# Side-chain recognition between a minibinder and a Rieske family ferredoxin

The target was a bacterial Rieske family ferredoxin.

Target sequence: MNARLIDLCPATDWIDVCAVDDIDEEDVLRFDHAQRTYAIYRSADSAFFATDGLCSHEAIHLADGLVMDHVIECPKHNGRFDYRTGKALGAPVCVNLKTYPVRIEAGRVQLATEA

Starting binder sequence: SRFVREMRRILRELQRGGTRHEAVRELKALQRELREAHIEKQRRGATPEIEQHIRDLKELIDQFKELIRRMRRERMRNQ

Computed backbone of the complex, before any changes:
Amino acid sequence: MNARLIDLCPATDWIDVCAVDDIDEEDVLRFDHAQRTYAIYRSADSAFFATDGLCSHEAIHLADGLVMDHVIECPKHNGRFDYRTGKALGAPVCVNLKTYPVRIEAGRVQLATEA
Amino acid sequence: SRFVREMRRILRELQRGGTRHEAVRELKALQRELREAHIEKQRRGATPEIEQHIRDLKELIDQFKELIRRMRRERMRNQ
């Protein structure tokens, strides 16, 4: 029996978020689960991504922000992040967002909240 | 529809002298309306009226995005 293969293929609990078309291209949707909040993004080319829902600079929800290209802009202070990587793209924000795996299964967007 | 007509009026006002913040606020309102239109289409089926509404909303969304891009370019030029 190979315990290393079990360790390299950890069980991931995929949480159901929404249907693919519940998020339009170049838009963002709020998702709350187990006392945490997330932002779920659909890019112009229909790839899906997820970050923490709250901006790292202020407790403002990013789902109320502007998505253009691969950038999410916080609604209050215009802090900008690359939503694919969580990277802060300059002042006023300097702390990256955590990102989470997203997959599409049978037309459903699914989120992995922890590794 | 009345919503689409009102949004066209707001677009023209913002094109003449609005702020970026105002334009972003209205874009988010359009995106919410489009989401609701998709829900209605799935619940009640695709009618010519809902399909036209969706097309009008998508056109307005594109126009507001272009306005916001233009506002960004103008700010960069004035720096």

All structures and binding outcomes described here were computed, and none was measured by experiment.

1. The first design carried L27F in helix 2 of the binder, where leucine had only grazed target L66. Predicted binding was greatly reduced, and the starting binder remained the parent sequence. The mutant could not be placed reliably on the target, perhaps because the site had no room for a rigid ring.

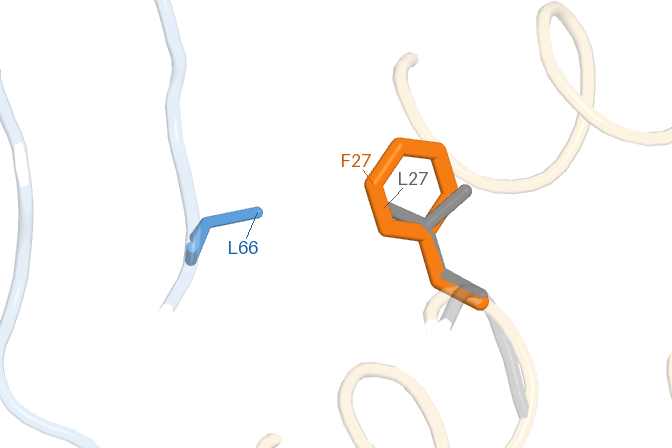
L27F beside target L66, overlaid on the parent's pose, with the old side chain gray, the new one orange and the target blue. Only one of the repeated predictions is pictured each time, with dashes for its possible hydrogen bonds; a bond that most other predictions lack is treated as absent in the text.

2. L34F enlarged a helix 2 leucine that lay against target D24. The mutation was computed to be favorable and was carried forward. F34 still met D24, while binder R35 gained hydrogen bonds to the target backbone at D22 and V28 and contact with L29. This closer seating may have outweighed the loss of binder H38's hydrogen bond to D24.

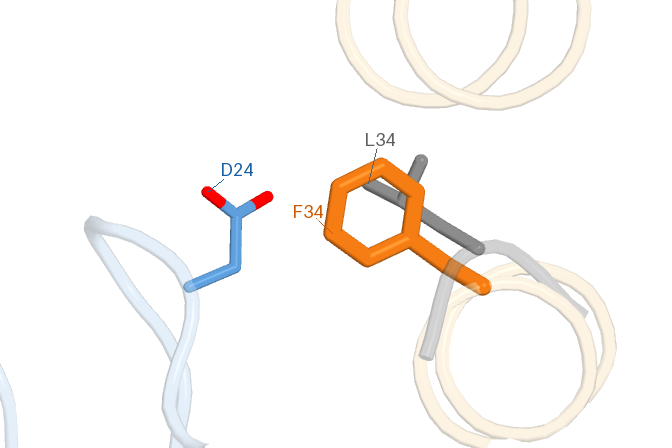
L34F and target D24.

3. In helix 3, K65P replaced a lysine that formed a salt bridge with target E26, hydrogen-bonded to the E25 backbone and touched M68. Predicted binding was reduced. The binder took a different pose, with proline only brushing target L66. Both the lost polar contacts and distortion of the helix could have contributed.

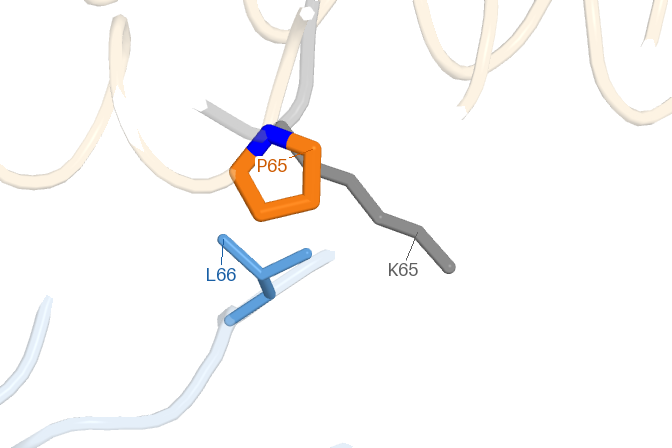
K65P near target L66, with the parent overlaid on the new pose.

4. This design combined Q31R, K58L and I68S. Binder Q31 had rested on target D27, K58 had paired with target D24, and I68 had covered target L66 and M68. The combination was computed to be strongly unfavorable. No dependable complex emerged, and the effects of added bulk, a lost charge pair and reduced nonpolar surface could not be separated.

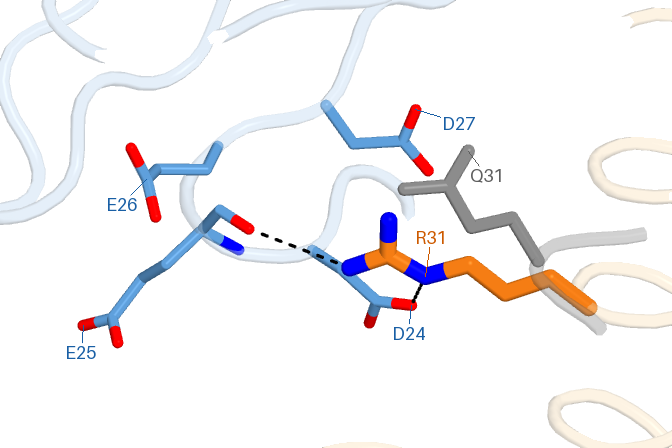
Q31R with target D24, E25, E26 and D27.

5. Q31F alone put an aromatic ring in place of the helix 2 amide lying against target D27. Predicted binding was sharply reduced. The binder found no well-defined position, suggesting that a bulky nonpolar group was poorly suited to this acidic patch.

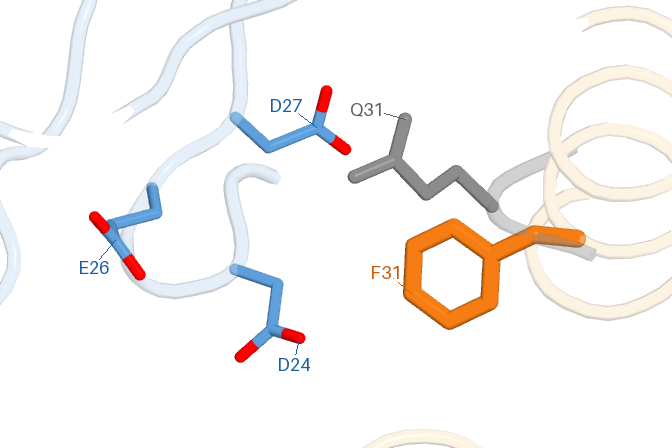
Q31F overlaid on the parent's pose, with target D24, E26 and D27.

6. Q52R altered a helix 3 residue that had no lasting contact with the target. Predicted binding was essentially unchanged, and the parent sequence was retained. The arginine also stayed clear of the target, although binder K58 settled against target D24. Positive charge at this distant site apparently offered little.

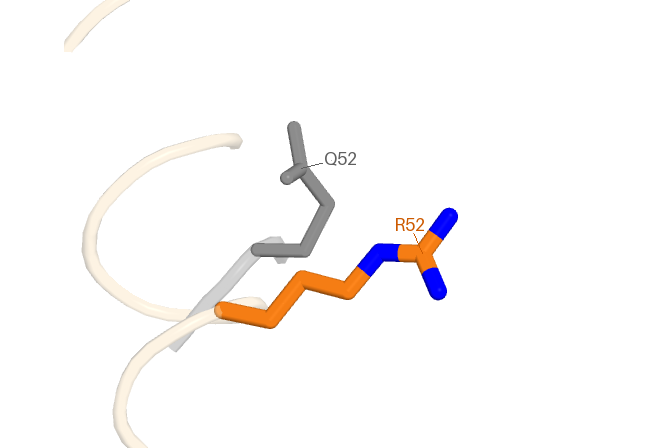
Q52R, with no target residue near enough to be shown.

7. Q42R made the same exchange in helix 2, where glutamine just reached target D22. Predicted binding was improved, and this design became the parent sequence. R42 formed a salt bridge with D22, while binder R35 and K58 added close contact with target D22 and D24, respectively. The new charge pair probably outweighed any repulsion from nearby target R108.

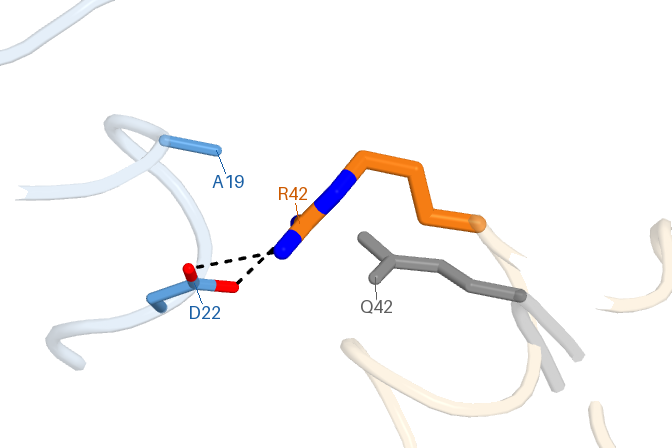
Q42R with target A19 and D22.

8. R20Y, F34L and R72F were introduced together. In helix 2, R20 had formed a salt bridge with target E73 and F34 had touched target D24; R72, in helix 3, had no persistent partner. The set was computed to be favorable, and all three mutations were kept. Y20 lay against E73 and hydrogen-bonded to it, the restored L34 still met D24, and F72 skimmed target E73 and R80. Binder R42 no longer approached target R108, and binder K58 lost its hold on D24. Tyrosine's combination of a broad ring and a hydroxyl may have helped, but no mutation could be credited individually.

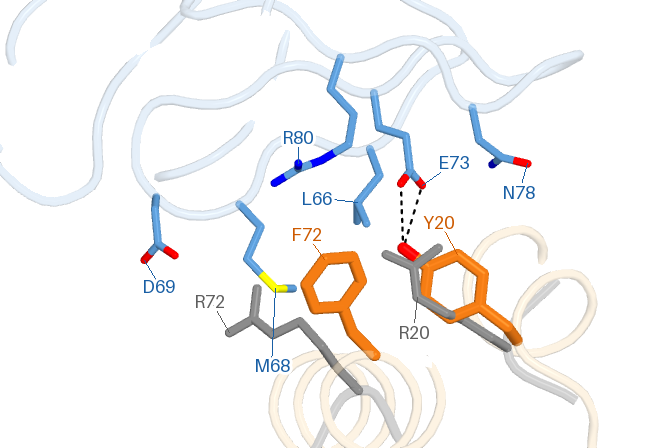
R20Y and R72F with target L66, M68, D69, E73, N78 and R80.

9. R69V shortened a helix 3 arginine that bridged target E26 and D69 and lay along M68. Predicted binding was reduced. Valine scarcely reached M68, and binder I68 lost contact with it too. The short, branched residue seemingly supplied too little packing to compensate for the missing salt bridges.

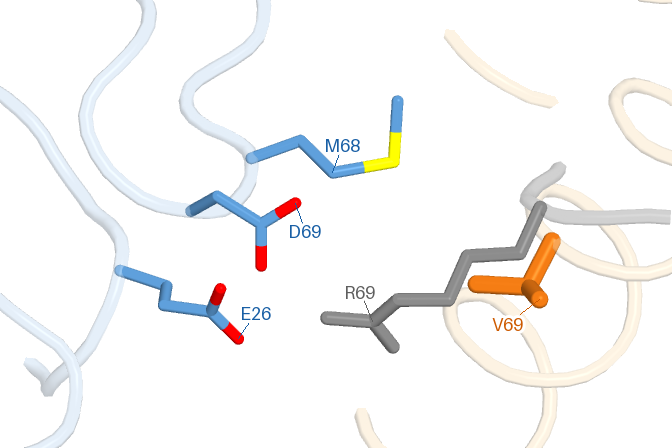
R69V with target E26, M68 and D69.

10. The next design carried Y20L, Q31K and L34N, all in helix 2. Y20 had engaged target E73, Q31 had touched target D27 and hydrogen-bonded to the E26 backbone, and L34 had met target D24. A large reduction in predicted binding followed. K31 formed a salt bridge with D27, but L20 and N34 hardly reached their partners. Binder K28 also loosened from target G65, and binder R35 from target V28 and L29, so the cost may have been spread along the helix.

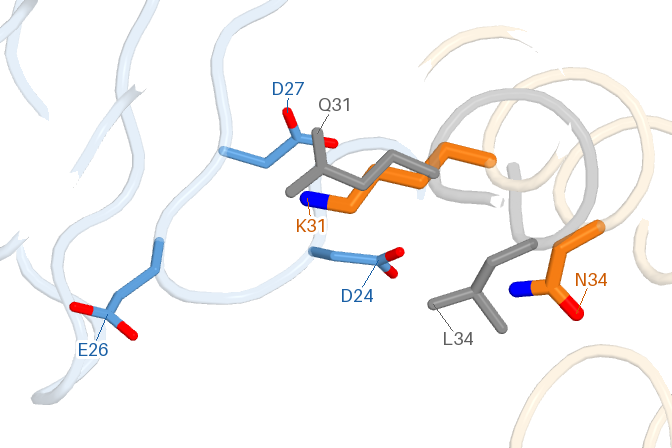
Q31K and L34N with target D24, E26 and D27.

11. R69H replaced the arginine that contacted target E26, D69 and M68. It left predicted binding about unchanged and was not adopted. Both salt bridges disappeared, as did binder I68's contact with M68, but H69 stayed against that methionine and binder F72 joined it. The contrast with valine suggested that covering M68 mattered more here than charge.

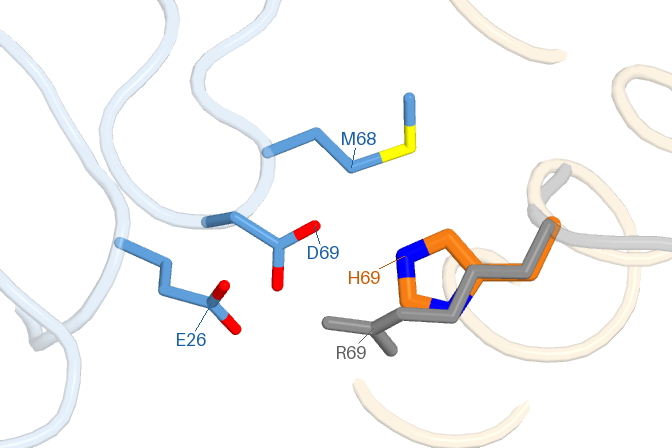
R69H with target E26, M68 and D69.

12. Q31K, now on its own, removed the amide that touched target D27 and bonded to the E26 backbone. It was computed to be highly unfavorable. K31 gained a salt bridge with D27 but made no backbone bond, and binder K28 lost its own bridge to D27. Binder Y20 and V24 also lost packing against target E73 and L66. The new lysine may have competed for a carboxylate that already had a partner, unsettling the helix.

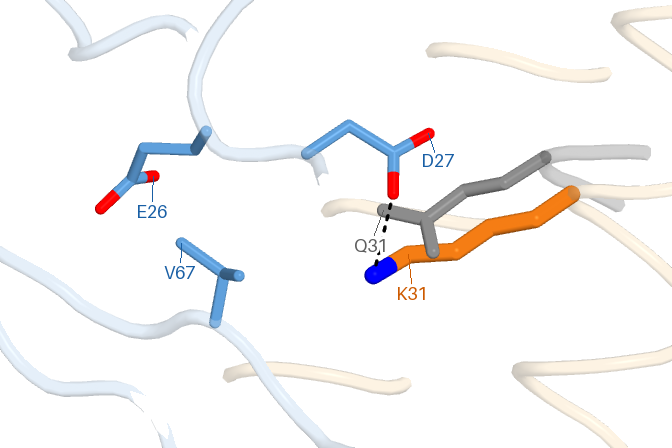
Q31K with target E26, D27 and V67.

13. K28M, H38N and K65R came as a group. Binder K28 had paired with target D27, bonded to the A63 and G65 backbone, and lain across D64 and G65. Binder H38 had touched target D21, and K65 had engaged target E25 and E26. Predicted binding was severely reduced. M28 kept only the G65 contact, and binder R35 lost its backbone bonds. Meanwhile N38 hydrogen-bonded to target D24, and R65 kept the E26 bridge while bonding to the target backbone at E26 and V67. Loss of the K28 amino group was a plausible cause, though it was not isolated.

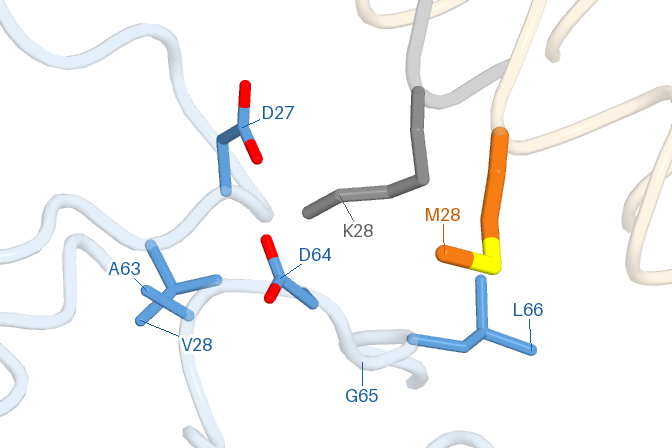
K28M with target D27, V28, A63, D64, G65 and L66.

14. V24M, L27M and H38Y changed three helix 2 residues. V24 had sat against target L66, L27 had grazed it, and H38 had met target D21. Together they were computed to be strongly unfavorable. Both methionines contacted L66, but Y38 made only glancing contact with target D21 and D24, and binder Y20 no longer lay against target E73. The longer side chains may have displaced the helix.

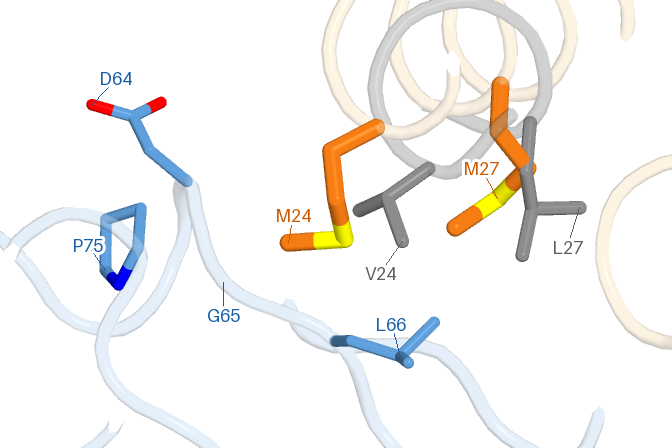
V24M and L27M with target D64, G65, L66 and P75.

15. L27M alone replaced the leucine at the edge of target L66. Predicted binding was reduced, though less than with the triple mutation. Methionine made the same marginal contact, so the contacts did not explain the loss.

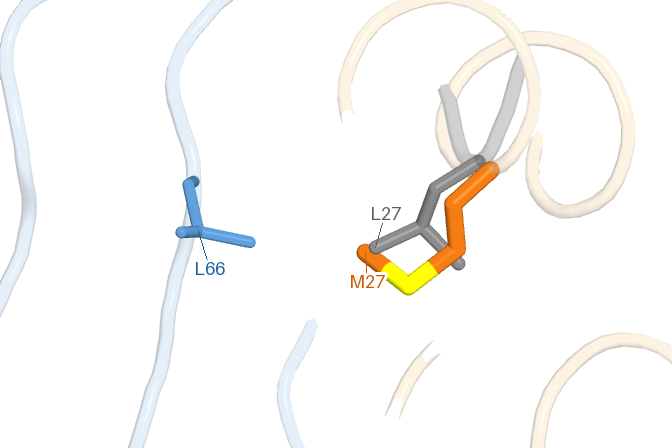
L27M and target L66.

16. R70P placed proline late in helix 3, where arginine had made no sustained target contact. Predicted binding was improved, and the mutation entered the parent sequence. P70 likewise stayed off the target, but binder F72 now rested on target M68 and V71, and binder R42 again neared target R108. Proline usually disrupts helices; here it may have reshaped the helix end and brought the ring onto a nonpolar patch.

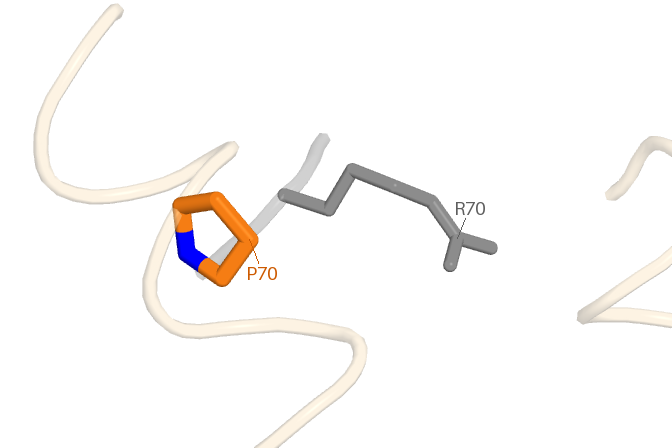
R70P, with no target residue close enough to appear.

17. H21F, Q31R and R73E were combined. Binder H21 had brushed target N78, Q31 had contacted target E26 and D27, and R73, in helix 3, had paired with target D69. The design was computed to be unfavorable. R31 bridged target D24 and D27 and bonded to the E25 and E26 backbone, yet binder F21 and E73 had no stable partners, and binder K65 released target E25 and M68. Charge reversal near D69 or crowding by R31 could have been responsible.

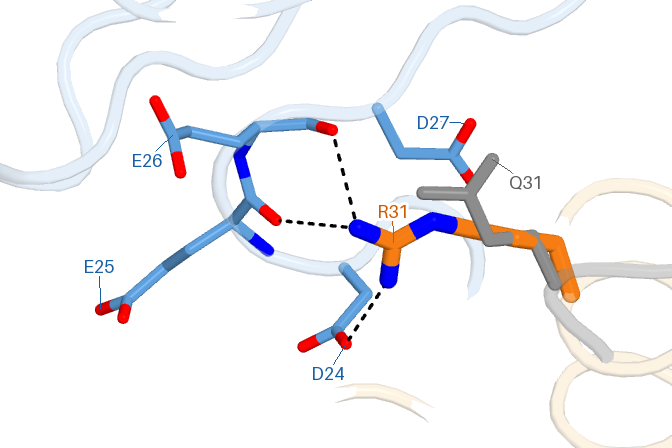
Q31R with target D24, E25, E26 and D27.

18. H38F exchanged one ring for another at the helix 2 position facing target D21. Predicted binding was effectively unchanged, so the parent sequence stood. F38 preserved that contact, although binder K28 lost its bond to the target A63 backbone. Histidine's polarity appeared dispensable.

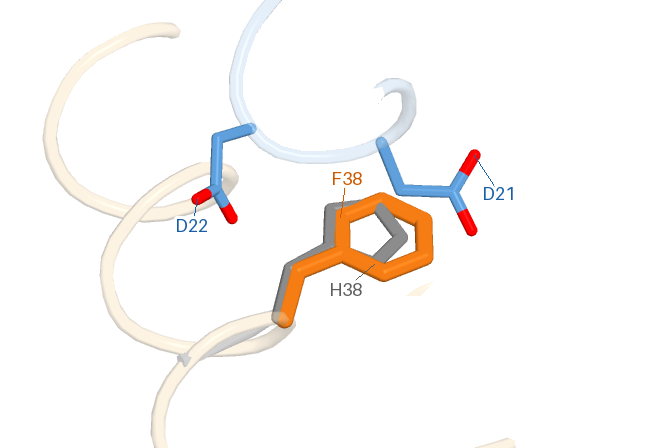
H38F with target D21 and D22.

19. Q31N shortened the amide that met target D27 and the E26 backbone. The mutation was computed to be roughly neutral and was not kept. N31 retained the D27 contact without the backbone bond, implying that modest size and neutral polarity counted for more than that bond.

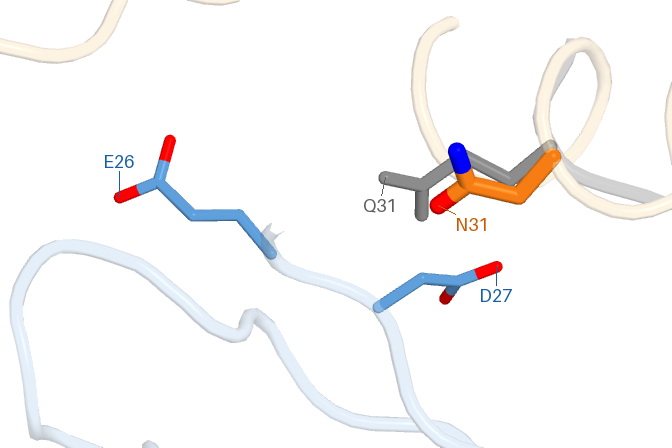
Q31N with target E26 and D27.

The best overall was design 16, which carried R20Y, Q42R, R70P and R72F. Its predicted binding was greatly improved over the start, and its interface was modelled with confidence.

Final binder sequence: SRFVREMRRILRELQRGGTYHEAVRELKALQRELREAHIEKRRRGATPEIEQHIRDLKELIDQFKELIRPMFRERMRNQ

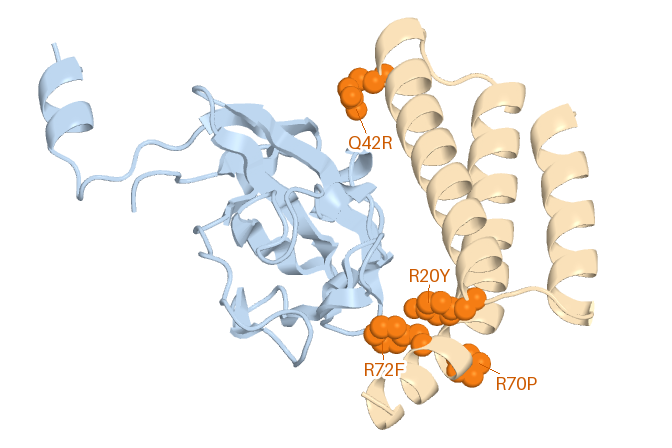
The final complex, with the target pale blue, the binder pale orange and the side chains changed by R20Y, Q42R, R70P and R72F as orange spheres.

The predictions favored a binder that met the target's acidic surface with well-placed basic residues: K28 and R35 at target D27 and the nearby backbone, R42 at target D22, K65 at target E26, and R73 at target D69. Nonpolar V24, I68 and F72 covered the target patch of L66, M68 and V71, apparently aided by P70, while Y20 met target E73. Several of these roles rested on modelled contacts or grouped mutations alone.

Elsewhere on the binder, the predictions favored leucine at 27, a neutral amide at 31, a hydrophobic residue at 34, histidine or phenylalanine at 38, and a side chain at 69 able to cover target M68. They disfavored phenylalanine or methionine at 27, lysine or phenylalanine at 31, proline at 65 and valine at 69. Even on this acidic surface, an added salt bridge was not predicted to help when it came at the expense of established contacts.